# An antibody Fv against a DUF1330 domain-containing protein

A helical glutamine, hydrogen-bonded to the backbone of an antibody loop, marked the site examined here on a DUF1330 domain-containing protein from Hyphomicrobiales. The site also took in acidic and aliphatic side chains on the helices and a stretch of strand.

Target sequence: MPAYVVIEVEVTEPAAYEEYRSQVPATIQKHGGKPLARGFTERLEGDTPFDRMSVIEFPDAETARTWFGSDEVRILNAMRQKSARSSAKLIVPS

Starting Fv: VH: QVQLQQSGAELVKPGASVKLSCKASGYTDEAFLEYWVKQRPGQGLEWIGEINTIFGYTNFNEKFKSKATLTVDKSSSTAYMQLSSLTSEDSAVYYCTRPFAFRYWGQGTLVTVSA VL: DIQMTQSPASLSVSVGETVTITCRASENIFLDVAWYQQKQGKSPQLLVYAGSNLADGVPSRFSGSGSGTQYSLKINSLQSEDFGSYYCQHLLYRPYTFGGGTKLEIK

Predicted structure:
């Protein structure tokens, strides 16, 4: 059953954020993931600061958790946290 | 300032192998991917593959998967690309580059495969 | 694999003119496009990343735009040092393919 990681960001340091973002695709593909959607968001409802969203598909939830907790991604997540306000969530298939 | 210094031009015979180097200096420690790009004379650019300079993981364009081998020597901040079973199709300039996007480029190494 | 179709293949223009080079991706690349300039005998240099962001030191006469599958590089008030080749590239997923290039020749 596919699982999905949703990452929302408000970029505060564009060049530093791109350091993170440009190196993420290798880690996603290494773990069998695919970018499903990415873009600027339009607020339909709610009051969050995020204006960008990425949706990443993985073969299953265990693979998504392994990817997110991997050594490479932990380094990248630290870069993201320094250059953007963000959240990351896993949609677990039921 | 990140600088990428590549090894000098190579003149090699068909069927041989060659090992190209790319030494990085002046960088922050946060960028850990290094990419390789091929450009044949008068032609465009092809992505060959990449190496994670911290963990050694590699990924290749399928076209180059059996042609190229990527390694890194952390102690010298030098990445290597070995090209095997050379043919005239391998005659090109080879670049190393580093993120974000392909932001930093080496000066290129010309490889000429000649009988 | 994502294909990047770049046009025109070549262009002959005068200093002071405005030039637009286009790239079409075979699928949505979500603004994950970069543009490079390559002068004769030199390495490529990054001009634009993530669709519209200028790399450091790139003159403001360069601009990137687009969305979805359609992207453009615009050069306003062309200068003599702008001749050379230009390439687009997607960075969405491997392989990171380049457009076929545009050779910009100054009349």
């Amino acid at each position: 059953m596919p699982a999905y990681v949703v990452i929302e960001v408000e970029v505060t340091e564009p060049a530093a954020y791109e350091e993170y973002r440009s190196q993420v695709p290798a880690t996603i593909q290494k773990h069998g993931g695919k970018p499903l959607a990415r873009g600027f968001t339009e607020r339909l409802e709610g009051d969050t600061p995020f204006d960008r969203m990425s949706v990443i598909e993985f073969p299953d939830a265990e693979t998504a958790r392994t990817w997110f907790g991997s050594d490479e991604v932990r380094i990248l997540n630290a870069m993201r946290q320094k250059s953007a306000r963000s959240s990351a969530k896993l949609i677990v298939p039921s | 300032q990140v600088q990428l210094q590549q090894s000098g031009a190579e003149l090699v015979k068909p069927g041989a192998s060659v090992k190209l180097s790319c030494k990085a200096s002046g960088y922050t420690d946060e960028a850990f991917l290094e990419y390789w790009v091929k450009q044949r004379p008068g032609q465009g650019l092809e992505w060959i593959g990449e190496i994670n300079t911290i963990f050694g993981y590699t990924n290749f364009n399928e076209k180059f998967k059996s042609k190229a081998t990527l390694t890194v020597d952390k102690s010298s901040s030098t990445a290597y690309m070995q090209l095997s079973s050379l043919t005239s199709e391998d005659s090109a300039v080879y670049y190393c580059t580093r993120p974000f996007a392909f932001r930093y480029w080496g000066q290129g190494t010309l490889v000429t495969v000649s009988a | 694999d994502i294909q990047m179709t770049q046009s025109p293949a070549s262009l002959s223009v005068s200093v002071g003119e405005t030039v637009t080079i286009t790239c079409r991706a075979s699928e949505n690349i979500f603004l994950d496009v970069a543009w490079y300039q390559q002068k004769q005998g030199k390495s490529p240099q990054l001009l634009v990343y993530a669709g519209s962001n200028l790399a450091d030191g790139v003159p403001s006469r360069f601009s990137g735009s687009g969305s979805g599958t359609q992207y453009s590089l615009k050069i306003n008030s062309l200068q003599s040092e702008d001749f050379g080749s230009y390439y687009c590239q997607h960075l969405l997923y491997r392989p990171y393919t380049f457009g076929g290039g545009t050779k910009l020749e100054i009349k």

The glutamine was target Q23, with residues numbered sequentially along each chain rather than by an antibody convention. Each step made one substitution in the running best and was compared with it. All structures and binding outcomes were computed, and none was measured.

## CDR-H1 and the light-chain contacts with charged residues

In step 1, predicted engagement of the target by the heavy-chain A31T variant intensified. The alanine had grazed target E19, Q23 and M79, and the threonine grazed only E19 and Q23, while heavy-chain F32 stopped packing against target I75. These contacts did not explain the gain. The substitution was carried forward.

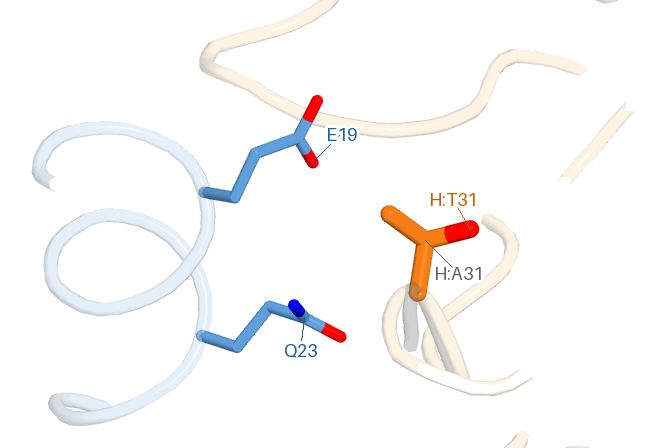
Heavy-chain A31T, with the old side chain in gray, the new one in orange, and target E19 and Q23 in blue. Throughout, dashed lines are the polar contacts of just the one model drawn; the text counts only contacts that most of the models share.

Step 2, light-chain D32R, was computed to be highly unfavorable for binding. The aspartate in CDR-L1 had formed salt bridges with target R21 and R38, and the variant could not be placed reliably on the target. A positive charge facing these arginines probably turned attraction into repulsion.

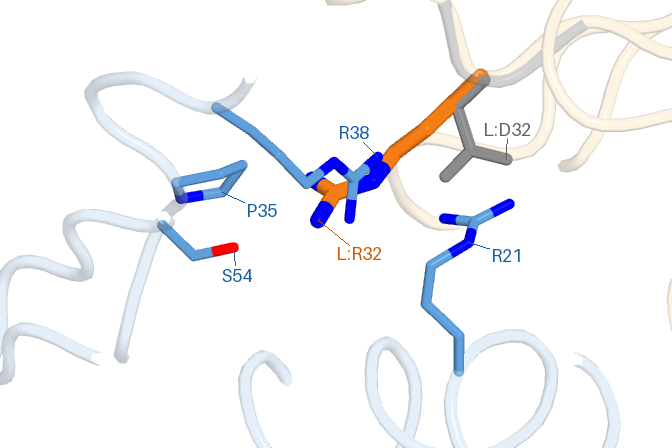
Light-chain D32R laid onto the earlier design's pose, with target R21, P35, R38 and S54.

Light-chain Y49D, in step 3, merited attention because it severely impaired predicted binding. This framework tyrosine had rested against target E18, and with aspartate no dependable complex emerged. The likely costs were a lost packing surface and a carboxylate brought near another acid.

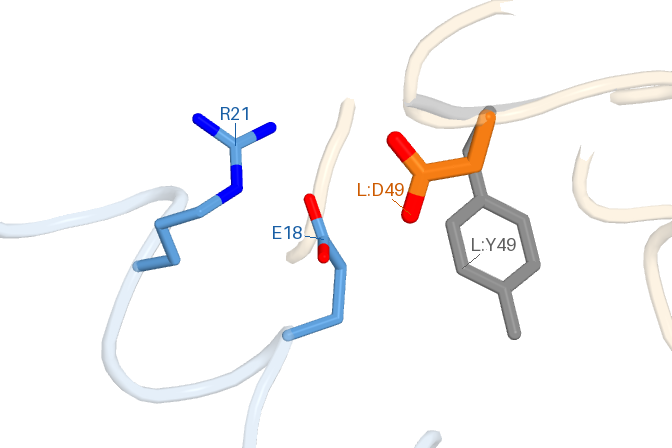
Light-chain Y49D laid onto the earlier design's pose, with target E18 and R21.

Step 4 assessed heavy-chain F32L, and the computed verdict was detrimental. Leucine kept the backbone hydrogen bond to target Q23 and the packing against L76, but lost the contact with E72. It seemingly covered less of the helical surface than the ring had.

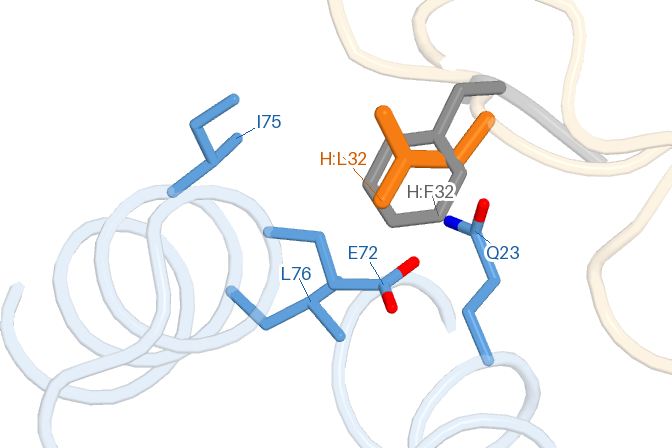
Heavy-chain F32L beside target Q23, E72, I75 and L76.

## CDR-H3 and CDR-H2 against the helices

Bearing heavy-chain F100P in step 5, the binder was predicted to bind more strongly. Phenylalanine in CDR-H3 had lain against target A15, E18 and E19. Proline kept the glutamate contacts, and heavy-chain F32 regained target I75. Because proline restricts the backbone, it may have steadied a suitable loop shape. The running best now carried heavy-chain A31T/F100P.

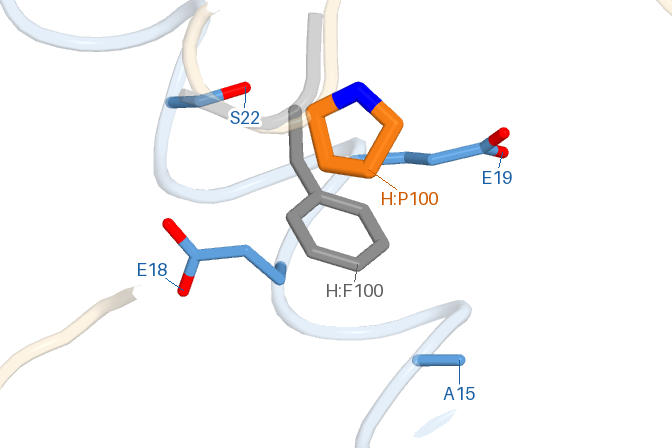
Heavy-chain F100P beside target A15, E18, E19 and S22.

In step 6, modelled engagement by the heavy-chain F55L variant waned sharply. The CDR-H2 phenylalanine had spanned target D71, E72 and I75, whereas leucine only brushed E72. Heavy-chain F32 also lost target I75, and heavy-chain Y57 lost target E72, suggesting that the ring helped seat its neighbors.

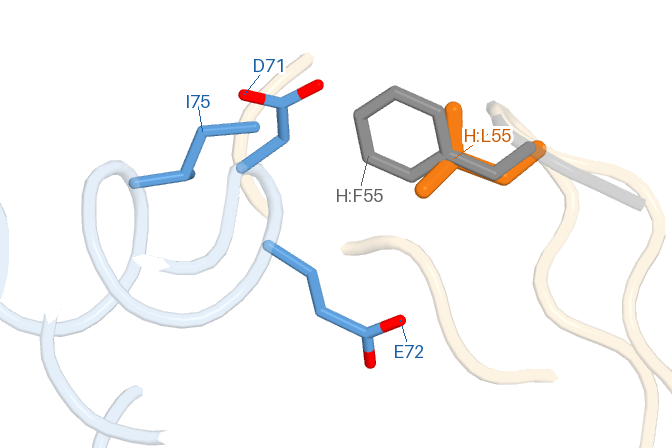
Heavy-chain F55L beside target D71, E72 and I75.

## CDR-L1 and CDR-L3

Step 7, light-chain F30Y, had a strongly unfavorable predicted effect. Phenylalanine had packed along target strand residues L36, A37 and R38. Tyrosine exchanged the L36 packing for a hydrogen bond to that residue's backbone, and light-chain R94 gained contact with target A26. The new bond may not have repaid the cost of removing water from the hydroxyl.

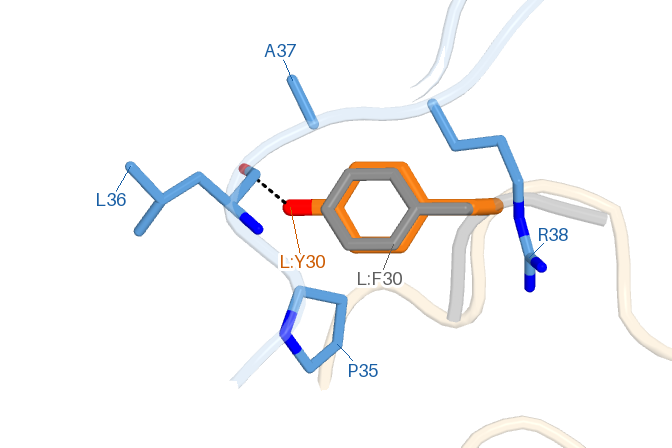
Light-chain F30Y beside target P35, L36, A37 and R38.

Light-chain Y93H, in step 8, was of interest because it greatly weakened computed binding. The CDR-L3 tyrosine had leaned on target Q29, which histidine scarcely reached. The smaller ring plausibly filled the space less well, although this change alone hardly explained so large a loss.

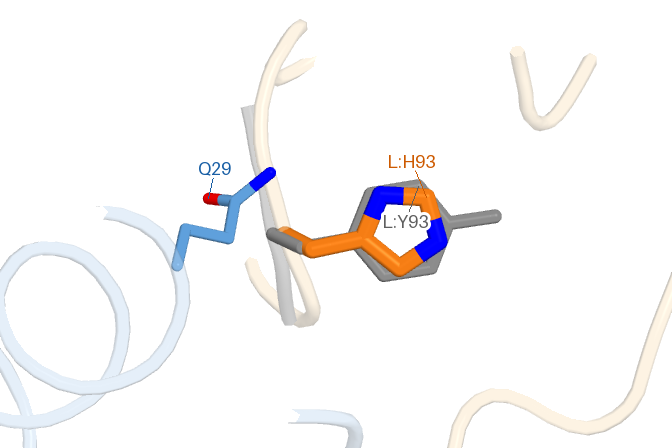
Light-chain Y93H beside target Q29.

## The heavy-chain loops around target Q23

Step 9 evaluated heavy-chain L33Y, which was predicted to be very detrimental. Tyrosine still packed against target Q23 and added a hydrogen bond to E72, and new packing appeared elsewhere against target P35, I75 and M79. However, heavy-chain positions 32 and 33 lost their backbone hydrogen bonds to Q23, heavy-chain F32 ceased packing against it, and heavy-chain Y57 left target K30. The hold on Q23 apparently mattered more than the additions.

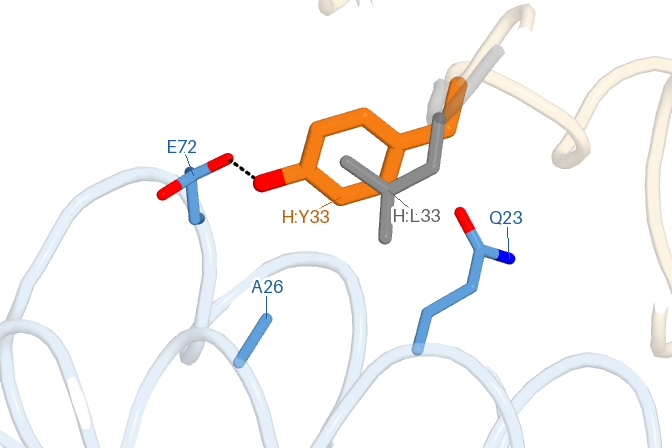
Heavy-chain L33Y beside target Q23, A26 and E72.

With heavy-chain P99H in step 10, the binder was expected to bind far less strongly. The CDR-H3 proline had sat against target Q23, and the variant yielded no trustworthy arrangement. Histidine may have crowded the glutamine or loosened the loop.

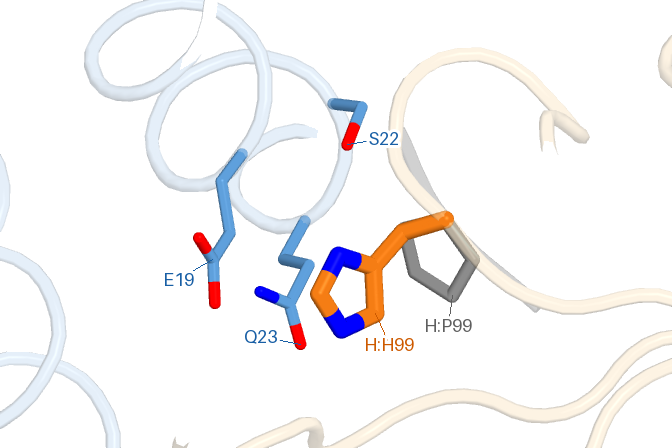
Heavy-chain P99H with target E19, S22 and Q23.

In step 11, predicted engagement by the heavy-chain F32G variant fell steeply. Phenylalanine had contacted target Q23, E72, I75 and L76 while its backbone hydrogen-bonded to Q23. With glycine the binder's placement became uncertain, probably because the packing surface was gone and the loop was more flexible.

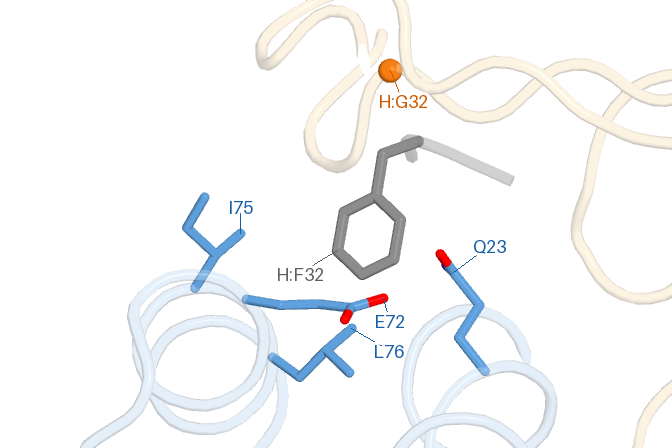
Heavy-chain F32G with target Q23, E72, I75 and L76.

Step 12, heavy-chain F32Y, was modelled as highly unfavorable for binding. No reliable complex was obtained, so the fate of the ring's contacts was unknown. Tyrosine adds only a hydroxyl, which suggested that the space beside target I75 and L76 was too tight or too nonpolar for it.

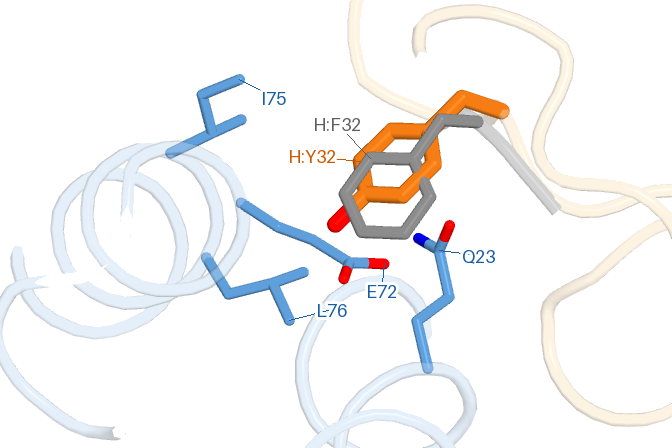
Heavy-chain F32Y with target Q23, E72, I75 and L76.

## Charged side chains on the target helices

Heavy-chain F55K, in step 13, deserved a look because it greatly impaired predicted binding. Lysine replaced the packing across target D71, E72 and I75 with a salt bridge to D71, and heavy-chain F32 lost I75. The heavy-chain E30 backbone gained a hydrogen bond to target Q23, and light-chain Y49 reached target P14 and the A15 backbone. These additions apparently could not replace the ring's broad contact.

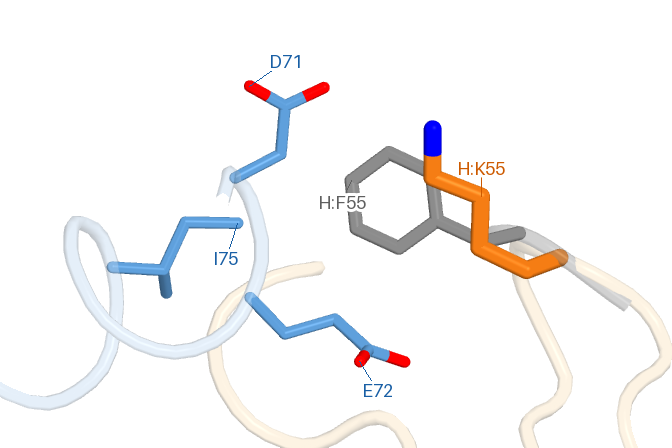
Heavy-chain F55K beside target D71, E72 and I75.

Step 14 assessed heavy-chain E30D, and the computed verdict was essentially inconsequential. Aspartate preserved the packing against target M79 and the salt bridge with K82, so either acid seemed adequate at this CDR-H1 position. The running best kept glutamate.

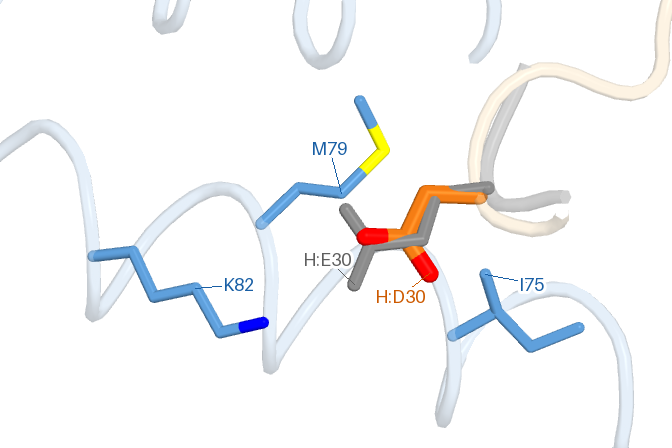
Heavy-chain E30D beside target I75, M79 and K82.

Carrying light-chain Y49R in step 15, the binder was predicted to bind much less strongly. Arginine kept the packing against target E18 and added a salt bridge to it, while the heavy-chain E30 backbone gained a hydrogen bond to target Q23. These contacts did not explain the loss. Since both charges had fared badly here, the neutral ring was probably what suited the position.

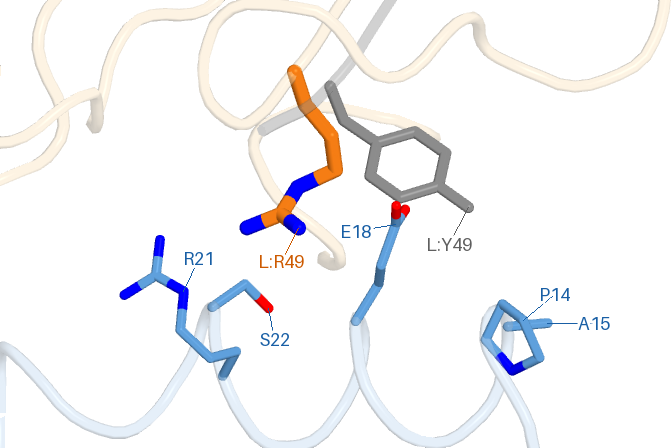
Light-chain Y49R beside target P14, A15, E18, R21 and S22.

## The helical surfaces at target A26 and E72

In step 16, computed engagement by the light-chain R94P variant strengthened. Arginine in CDR-L3 had packed against target Q29 and hydrogen-bonded to it through the backbone. Proline retained those interactions and also lay against target P25 and A26, while light-chain Y93 shifted from target Q29 to P35. The compact ring likely matched these small nonpolar side chains well, and it joined the running best.

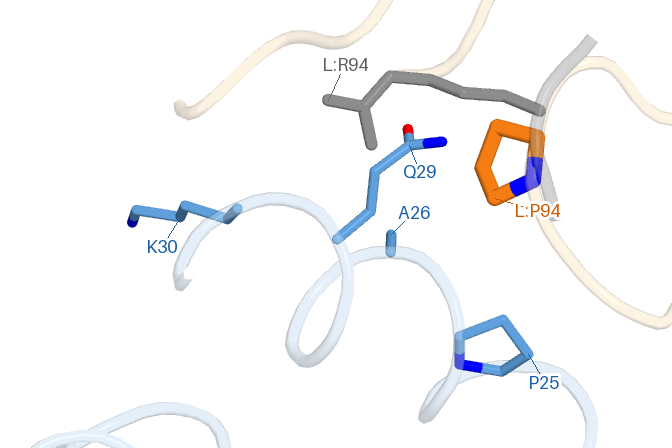
Light-chain R94P beside target P25, A26, Q29 and K30.

Step 17, heavy-chain L33W, was unfavorable for predicted binding. Tryptophan kept leucine's backbone hydrogen bond and packing with target Q23 and extended to A26, but heavy-chain F32 no longer packed against Q23. As with tyrosine, added bulk appeared to disturb the adjacent phenylalanine.

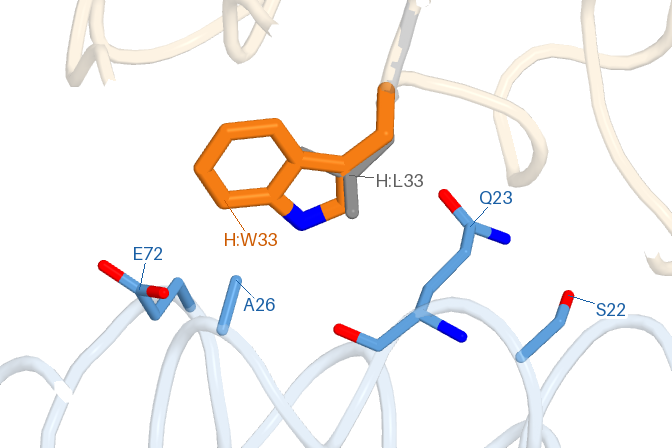
Heavy-chain L33W beside target S22, Q23, A26 and E72.

Heavy-chain F55L, repeated in step 18 on the updated running best, was informative because it again impaired modelled binding, though less severely. Leucine packed against target E72, I75 and L76 but gave up D71. Heavy-chain F32 lost its backbone hydrogen bond to target Q23, and light-chain L31 and Y96 lost target F40 and P25, respectively. Seating the smaller side chain may have shifted the whole Fv.

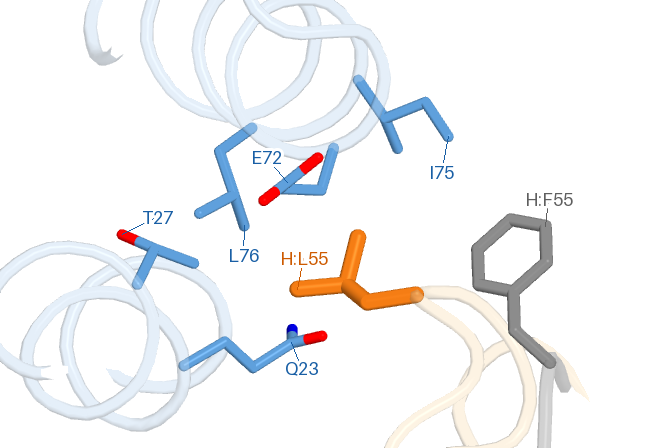
Heavy-chain F55L, with the old binder laid onto the new pose, beside target Q23, T27, E72, I75 and L76.

## The interface as a whole

The overall best design combined heavy-chain A31T/F100P with light-chain R94P. Its interface was modelled with confidence, and its predicted binding was far better than that of the starting Fv.

Final Fv: VH: QVQLQQSGAELVKPGASVKLSCKASGYTDETFLEYWVKQRPGQGLEWIGEINTIFGYTNFNEKFKSKATLTVDKSSSTAYMQLSSLTSEDSAVYYCTRPPAFRYWGQGTLVTVSA VL: DIQMTQSPASLSVSVGETVTITCRASENIFLDVAWYQQKQGKSPQLLVYAGSNLADGVPSRFSGSGSGTQYSLKINSLQSEDFGSYYCQHLLYPPYTFGGGTKLEIK

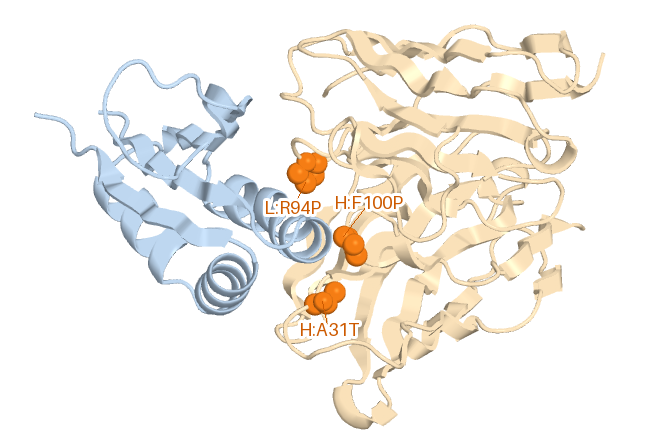
The whole final complex, with the target in pale blue, the binder in pale orange and side chains that differ from the start as orange spheres.

The predictions favored a binder that held target Q23 with the CDR-H1 backbone and surrounded it with heavy-chain F32, L33 and P99. Against the target helix bearing E72 and I75, they preferred phenylalanine at heavy-chain positions 32 and 55 to every alternative tried. They also favored light-chain F30 on the target strand, light-chain Y49 against target E18, and tyrosine over histidine at light-chain position 93.

Acids suited the target's basic residues, with light-chain D32 facing R21 and R38, and either acid at heavy-chain position 30 facing K82. Proline was favored at heavy-chain position 100 and light-chain position 94. So was threonine at heavy-chain position 31, which hydrogen-bonded to target E19 in the final model.

The predictions argued against shrinking or hydroxylating the retained phenylalanines where this was tried, adding bulk beside target Q23, presenting a positive charge to the target's arginines, and trading an aromatic contact for a salt bridge.